The starting design is a 73-residue helical minibinder directed at dihydroneopterin aldolase from a Myxococcales bacterium. It has no well-defined position on the target, so none of its contacts can be assigned reliably. All structures and outcomes described here are computed predictions, with no experimental test behind them.

Target sequence: MPIPRNRKGTPLKRSDRVLIRGLQLETVVGILDHERVRTQPLSLDLDLTVDFSQIEHPQDYDHIIDYAAVSKLAVNLAIEGEYLLLETMGEDLCAAIFKDFTVQHIRLVIEKPEAVADARWVGVEMERSRPE

Starting binder sequence: GISEKAVERKLERYEKDGSPRNFVAAYLAIRAAAKTSPNAKAWLERLRERVESNPFLAKSFDQNERVAKREAQ

Structure prediction before any mutation:
Amino acid sequence: MPIPRNRKGTPLKRSDRVLIRGLQLETVVGILDHERVRTQPLSLDLDLTVDFSQIEHPQDYDHIIDYAAVSKLAVNLAIEGEYLLLETMGEDLCAAIFKDFTVQHIRLVIEKPEAVADARWVGVEMERSRPE
Amino acid sequence: GISEKAVERKLERYEKDGSPRNFVAAYLAIRAAAKTSPNAKAWLERLRERVESNPFLAKSFDQNERVAKREAQ
């Protein structure tokens, strides 16, 4: 089966993804006065693009990407950062995941379910590819 | 783009009340002006000095500068 190519003619690896959905945390985030002194819930979604082609046995998938370790890194960084802007949190999350894990591409959604009373949630979605 | 007078007004508002809202407004205005104004470096230095006594805002300034420098290179 032919593998898709990028603009440089290099074959692309499969776009298999490790998924983390609804990762819950409580942290200080945002610019409003009450947000600086109280934690609020956030929910993170992560799609981590990995290359599964080197896995010989199905149970070895966790060896390629440790999604529990990614989740712990993400929660700890978000809490320690006490970010004013979701975009800054997202940039740091992606950079930290690329640094510590063999991930080629990240789609990240950060949800603030309590920020707008009439909305189910508001937030940001961002995508980043591993820097060269 | 944003005028130099508008940047300076946002800086003055932050310097008056020290609020996170006015910090964000001033910082983003300086970064928007940085593409066209030679004053951006002086404004960033002025803002960084003003947030020195507020650990949360100093941390936020440094976080955002790290991101901005990473994107520039």
């Amino acid at each position: 089966m032919p593998i898709p190519r990028n603009r440089k003619g290099t074959p692309l690896k499969r776009s298999d993804r490790v998924l983390i959905r609804g990762l819950q945390l409580e942290t200080v985030v945002g610019i409003l006065d009450h947000e600086r002194v109280r934690t609020q819930p956030l929910s993170l979604d992560l799609d981590l693009t990995v290359d599964f082609s080197q896995i010989e046995h199905p149970q070895d998938y966790d060896h390629i990407i440790d999604y529990a370790a990614v989740s712990k890194l993400a929660v700890n960084l978000a809490i320690e950062g006490e970010y004013l802007l979701l975009e800054t949190m997202g940039e740091d999350l992606c950079a930290a995941i690329f640094k510590d894990f063999t991930v080629q591409h990240i789609r990240l959604v950060i949800e603030k379910p309590e920020a707008v009373a009439d909305a189910r949630w508001v937030g940001v979605e961002m995508e980043r590819s591993r820097p060269e | 783009g944003i005028s130099e007078k508008a940047v300076e007004r946002k800086l003055e508002r932050y310097e008056k009340d020290g609020s996170p809202r006015n910090f964000v407004a001033a910082y983003l205005a300086i970064r928007a002006a940085a593409k066209t104004s030679p004053n951006a470096k002086a404004w960033l230095e002025r803002l960084r000095e003003r947030v020195e006594s507020n650990p949360f805002l100093a941390k936020s300034f440094d976080q955002n500068e790290r991101v901005a420098k990473r994107e520039a290179q």

## Step 1: F23->I and F56->K

Binder F23 in helix 2 becomes isoleucine and F56 in helix 4 becomes lysine; neither has an established partner. Predicted binding is reduced. The variant also lacks a settled position, so contacts cannot explain the loss.

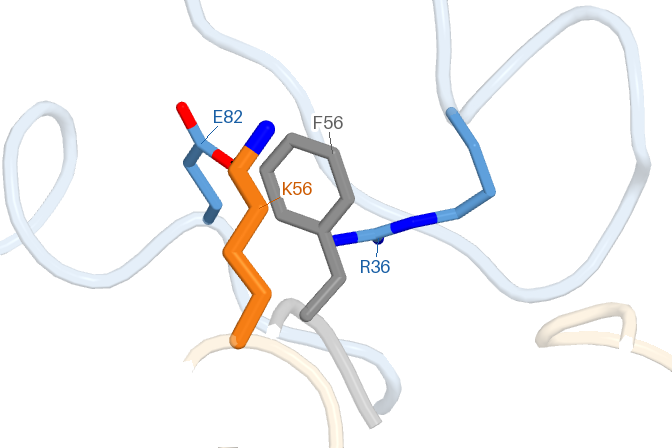
F56->K with target R36 and E82; old side chains are gray, new ones orange and target residues blue. These views use one predicted model apiece and draw its polar contacts as dashes; the text goes by what most predictions agree on, which may be fewer bonds.

## Step 2: R21->W and F56->N

Tryptophan replaces R21 in helix 2 and asparagine replaces F56, again without known contacts. Predicted binding is essentially unchanged. Placement remains uncertain, and the starting design is kept.

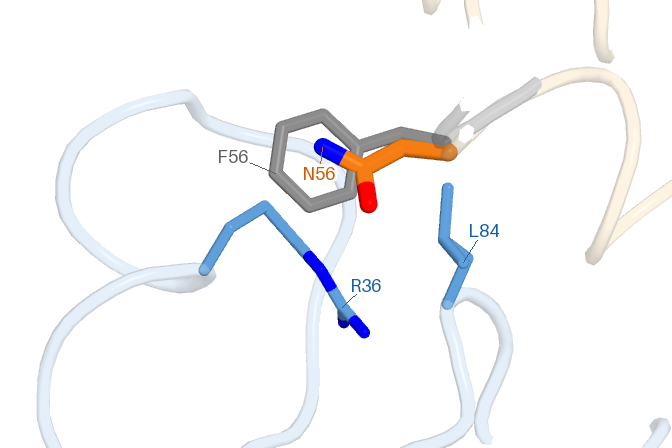
F56->N with target R36 and L84, the old binder overlaid on the new pose.

## Step 3: Q63->N and R70->Y

In helix 4, Q63 is shortened and R70 trades its charge for an aromatic ring; neither has a defined partner. The variant comes out behind in the prediction, with no reliable interface to show why.

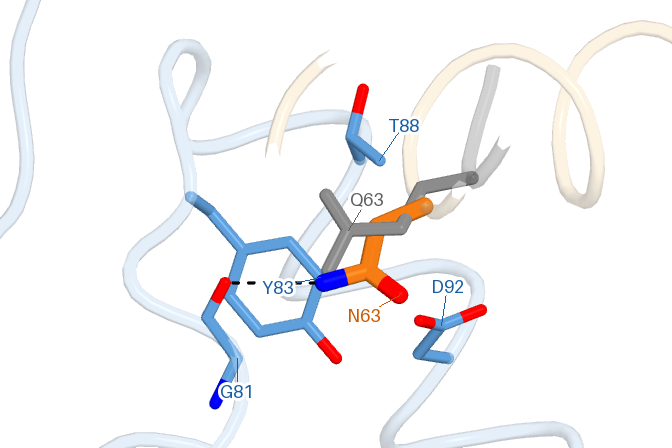
Q63->N with target G81, Y83, T88 and D92.

## Step 4: S60->G and E71->P

Helix 4 residues S60 and E71, both without assigned contacts, become glycine and proline. The prediction is about level, and neither mutation is kept. G60 grazes target L84, while P71 makes no lasting contact.

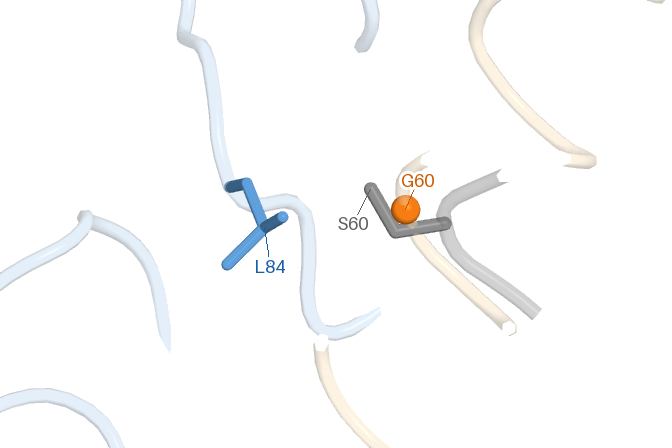
S60->G with target L84.

## Step 5: K59->R and S60->A

Still on the unplaced starting design, K59 in helix 4 keeps its charge as arginine and S60 loses its hydroxyl. The result is a poorer predicted binder. Its position is too uncertain to suggest a cause.

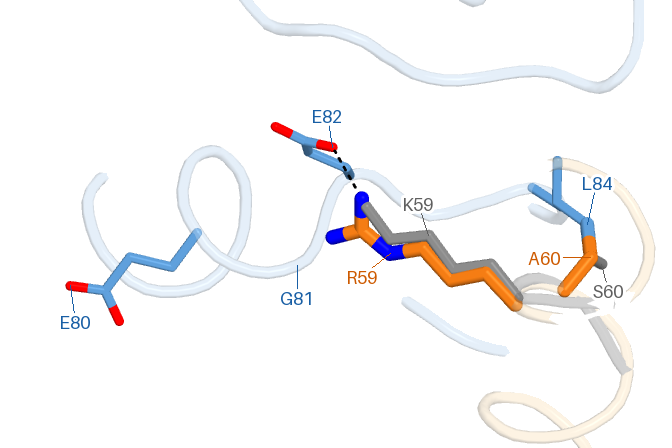
K59->R and S60->A with target E80, G81, E82 and L84, the old binder overlaid on the new pose.

## Step 6: L57->M and N64->M

Methionine replaces both L57 and N64 in helix 4, where no partners are yet defined. Predicted binding is improved, and this variant becomes the running best. The binder now has a recognizable position, with M64 lightly touching target L85 and T88 and M57 making no consistent contact. A flexible, nonpolar side chain may suit this leucine-bearing surface better than asparagine, although the two mutations are not separated.

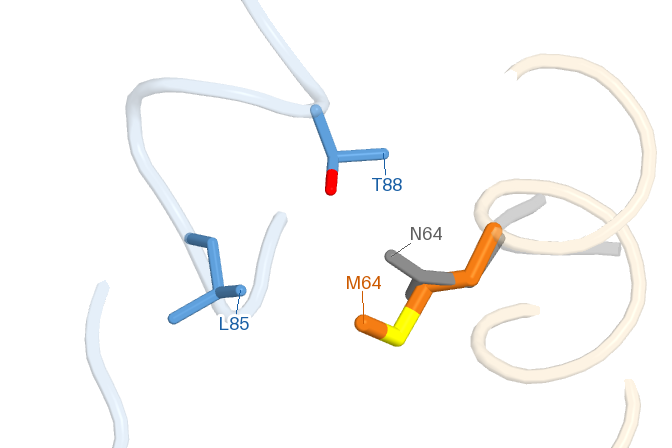
N64->M with target L85 and T88.

## Step 7: S60->V and Q63->W

In the running best, S60 rests against target L84, while Q63 hydrogen-bonds to the backbone of target G81 and lies against Y83. Both are enlarged. Predicted binding is sharply reduced, and the defined placement disappears. Added bulk may crowd the target loop, and tryptophan probably cannot reproduce the glutamine's hydrogen bond.

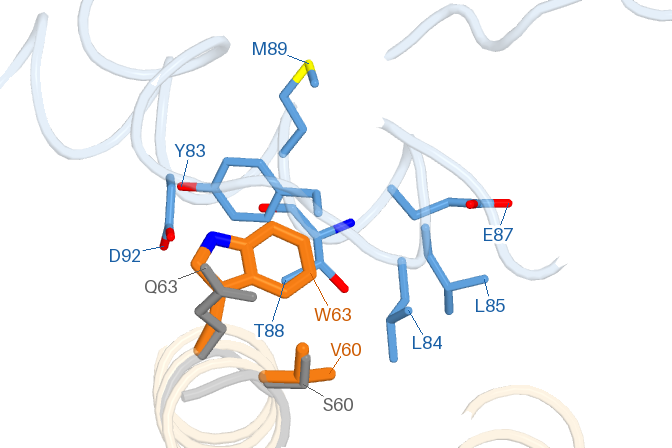
Q63->W and S60->V with target Y83, L84, L85 and nearby residues, the variant overlaid on the earlier pose.

## Step 8: F56->E and S60->D

Acidic residues replace F56, which brushes target E82, and S60, which contacts target L84. The pair comes out behind in the prediction. E56 sits close to the like charge of E82, and D60 holds a carboxylate against nonpolar L84. Either could be costly, since neither gains a salt bridge in return.

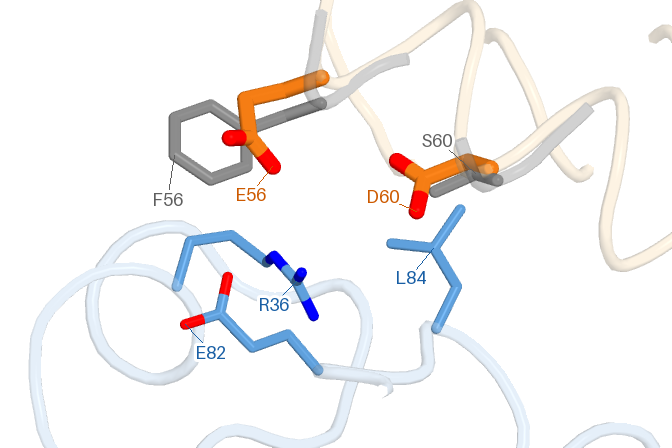
S60->D and F56->E with target R36, E82 and L84.

## Step 9: F23->H and E71->A

F23, which leans on target L84, becomes histidine, and E71, which lies near the similarly charged target E91, becomes alanine. Predicted binding is reduced, and the placement becomes unreliable. Removing the acid should ease repulsion, so the more polar ring at position 23 is the likelier cause.

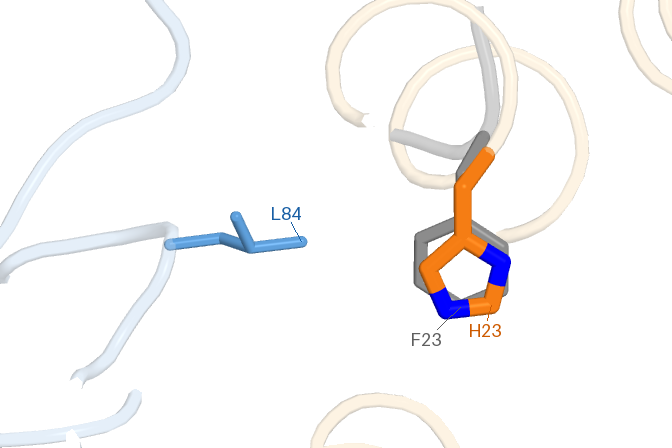
F23->H with target L84.

## Step 10: V24->L and S60->T

V24 in helix 2 nestles against target L84 and L85, and S60 also meets L84. Each grows by one carbon. This makes a poorer predicted binder. L24 contacts target I31 and L85 but loses L84, while T60 stays against L84. There may be little spare room around that leucine.

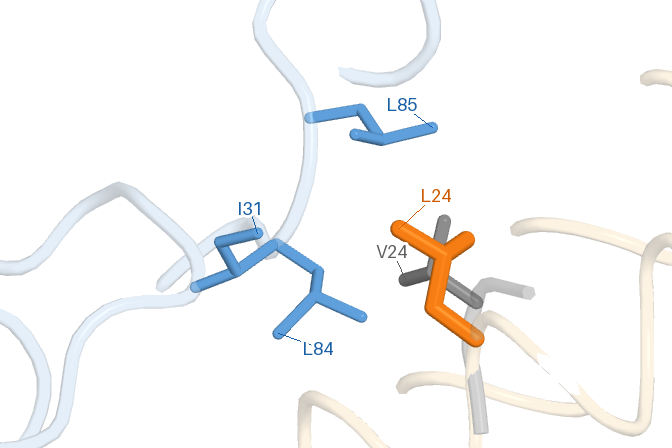
V24->L with target I31, L84 and L85.

## Step 11: R21->N and V24->I

Asparagine replaces R21, which lies along target I31, and isoleucine replaces V24 beside target L84 and L85. The variant falls far behind in the prediction and no longer docks in a defined way. Crowding at position 24 would fit the previous step, but the shorter residue at 21 may contribute.

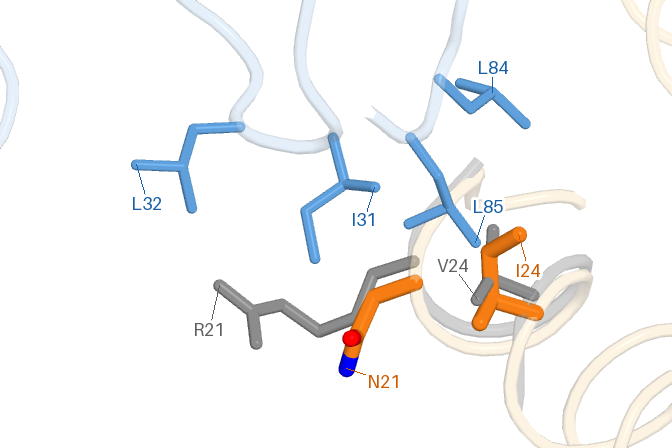
V24->I and R21->N with target I31, L32, L84 and L85.

## Step 12: F56->D and E71->R

F56, in slight contact with target E82, becomes aspartate, and E71, near target E91, reverses its charge. Predicted binding is greatly improved, and both mutations enter the running best. D56 forms a salt bridge with target R36, and R71 forms one with E91, although like charges remain nearby (target E82 and R128, respectively). Binder K59 also pairs with E82, P20 meets target I31 and M57 meets L84, while V67 leaves target T88.

Charge matching at both ends of helix 4 probably explains the gain, though each mutation's share is unknown. Glutamate at 56 made no such bridge in step 8, so side-chain geometry or the accompanying mutation may matter.

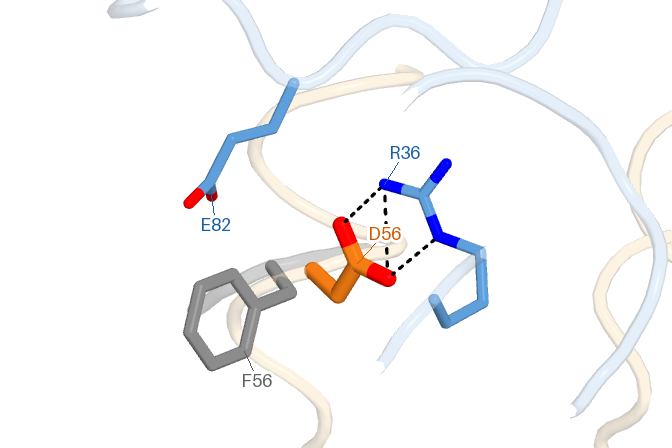
F56->D with target R36 and E82.

## Step 13: V24->Y

V24, still against target L84 and L85, alone becomes tyrosine. Predicted binding is reduced. Y24 touches target I31 and L85 but not L84, and binder R21 loses its contact with I31. The ring appears too large for the space that valine fills.

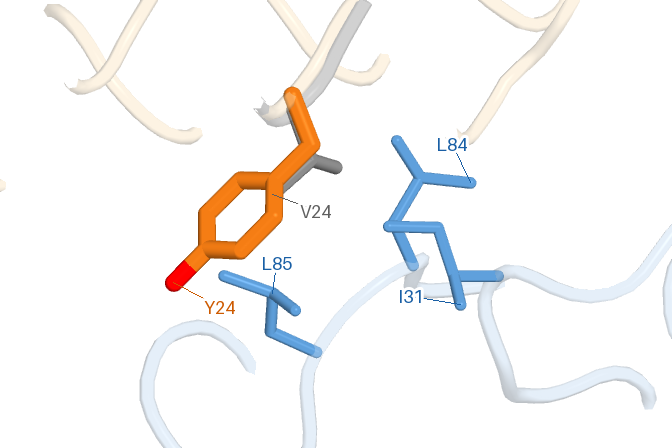
V24->Y with target I31, L84 and L85.

## Step 14: K59->Q and V67->Y

K59 hydrogen-bonds to the backbone of target E80, lies against G81 and forms a salt bridge with E82; V67, further along helix 4, contacts target E91. With glutamine and tyrosine in their places, the design comes out behind in the prediction. Q59 bonds to the G81 backbone but has no charge to offer E82. Y67 spreads over target E87, T88 and E91, and among other shifts, binder D56 loses its bridge to target R36. The broader contact apparently does not repay the lost charge pairing.

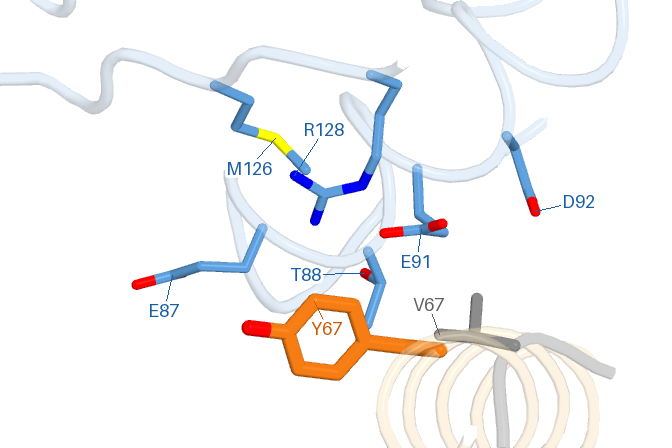
V67->Y with target E87, T88, E91, D92, M126 and R128.

## Step 15: R66->F and R70->Q

Helix 4 residues R66 and R70 both form salt bridges with target D92, and R70 also rests on A95. Both are made neutral. The variant is a poorer predicted binder. F66 only skims D92 and Q70 only skims A95, suggesting that this acidic target helix needs positive partners.

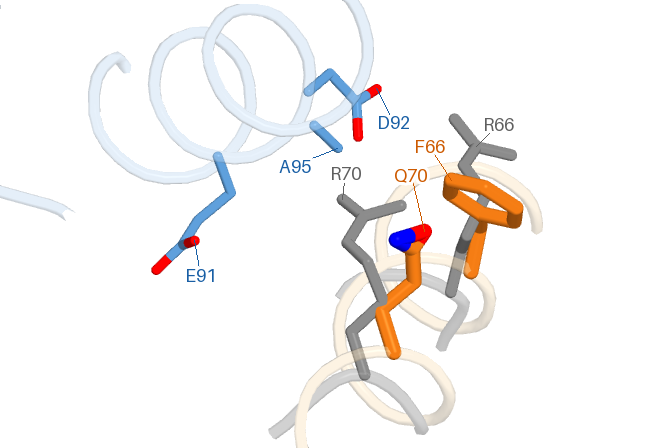
R70->Q and R66->F with target E91, D92 and A95.

## Step 16: S60->G

S60, in contact with target L84, becomes glycine with no accompanying mutation. This variant comes out ahead in the prediction and becomes the running best. G60 touches L84 only lightly, and binder V24 gains contact with target I31. Removing the side chain may let the binder settle closer, outweighing glycine's usual cost to a helix. In step 4, the accompanying proline or the different background may have masked this benefit.

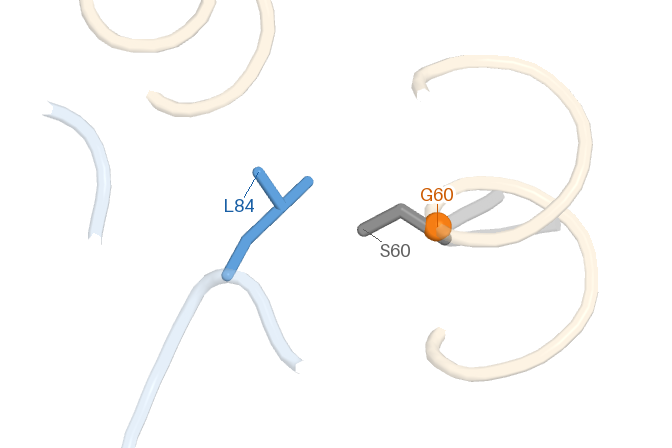
S60->G with target L84.

## Step 17: A6->E and R21->E

Glutamate replaces A6 in helix 1, which has no persistent target contact, and R21, which adjoins target I31. Predicted binding is about the same, and neither mutation is retained. E6 remains off the interface and E21 keeps the I31 contact, which probably relies on the side chain's nonpolar stem.

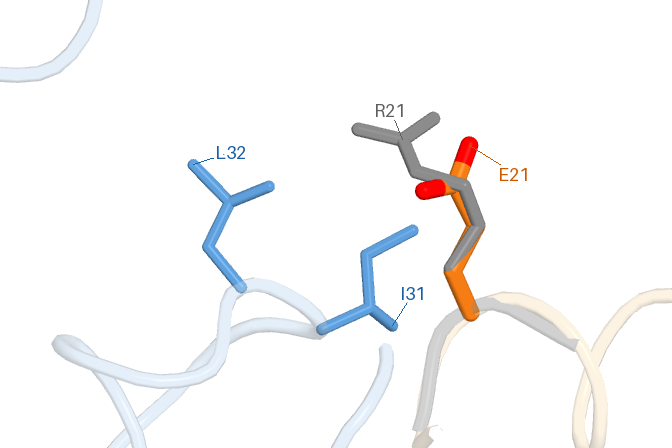
R21->E with target I31 and L32.

## Step 18: V24->I and Q63->M

V24 now contacts target I31, L84 and L85, while Q63 bonds to the backbone of target G81 and lies against Y83. With isoleucine and methionine substituted, predicted binding is greatly reduced. I24 moves to target R36 and L84, and M63 to I31 and L85. Binder K59 loses its bridge to target E82, and M64 loses both leucines. The binder seems to have shifted, plausibly through crowding at 24, loss of the hydrogen bond at 63, or both.

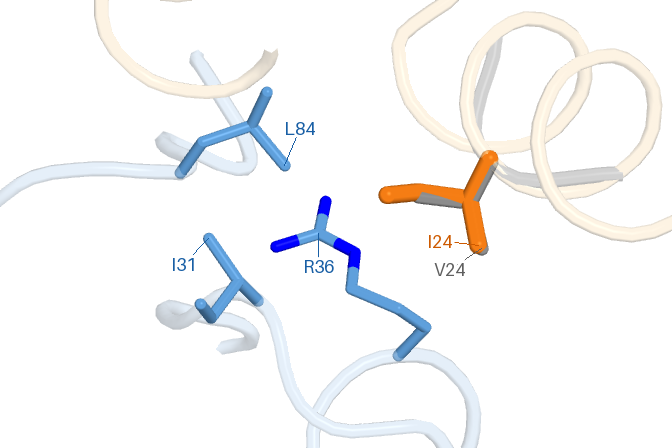
V24->I with target I31, R36 and L84, the old binder overlaid on the new pose.

## Step 19: R21->E

R21, alongside target I31, becomes glutamate on its own. Predicted binding is effectively unchanged, and the mutation is not kept. E21 preserves the contact and adds a backbone-to-backbone hydrogen bond with I31, without evident benefit. The sign of the charge seems to matter little here.

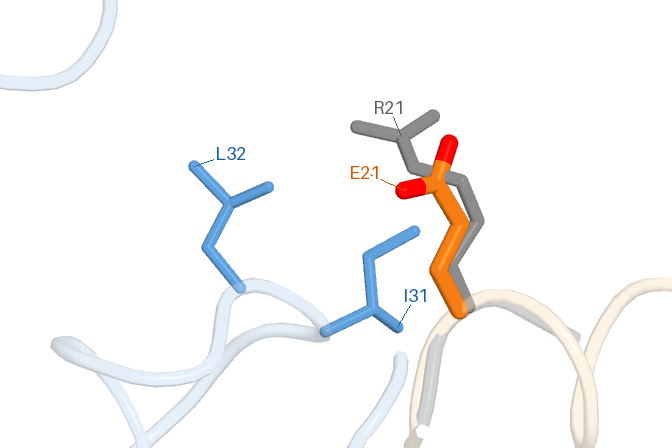
R21->E with target I31 and L32.

## The final design and what the target favors

The best design overall comes from step 16 and carries F56->D, L57->M, S60->G, N64->M and E71->R. It is a far better predicted binder than the starting design, with a confidently modelled interface.

Final binder sequence: GISEKAVERKLERYEKDGSPRNFVAAYLAIRAAAKTSPNAKAWLERLRERVESNPDMAKGFDQMERVAKRRAQ

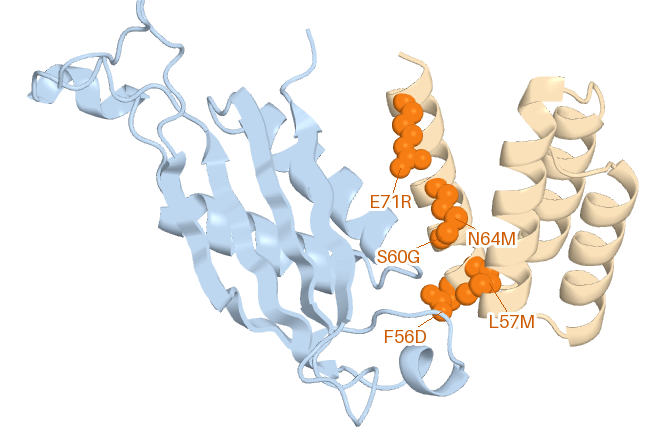
The whole final complex, with the target pale blue, the binder pale orange and side chains that differ from the start as orange spheres.

The predictions favor a close nonpolar fit around target loop residues I31, L84 and L85, supplied by binder P20, F23, V24, M57 and M64. Valine suits position 24 and glycine position 60: every variant with a larger residue at 24, or a new residue other than glycine at 60, falls behind, though most carry a second mutation. Position 21 accepts either arginine or glutamate.

Around this core, the predictions favor matched polar groups on helix 4. Binder D56 pairs with target R36, K59 with E82, R66 and R70 with D92, and R71 with E91, while Q63 hydrogen-bonds to the backbone of target G81. They argue against crowding the target's leucines, placing polar groups against L84, replacing Q63 or neutralizing the basic residues that face the target's acids.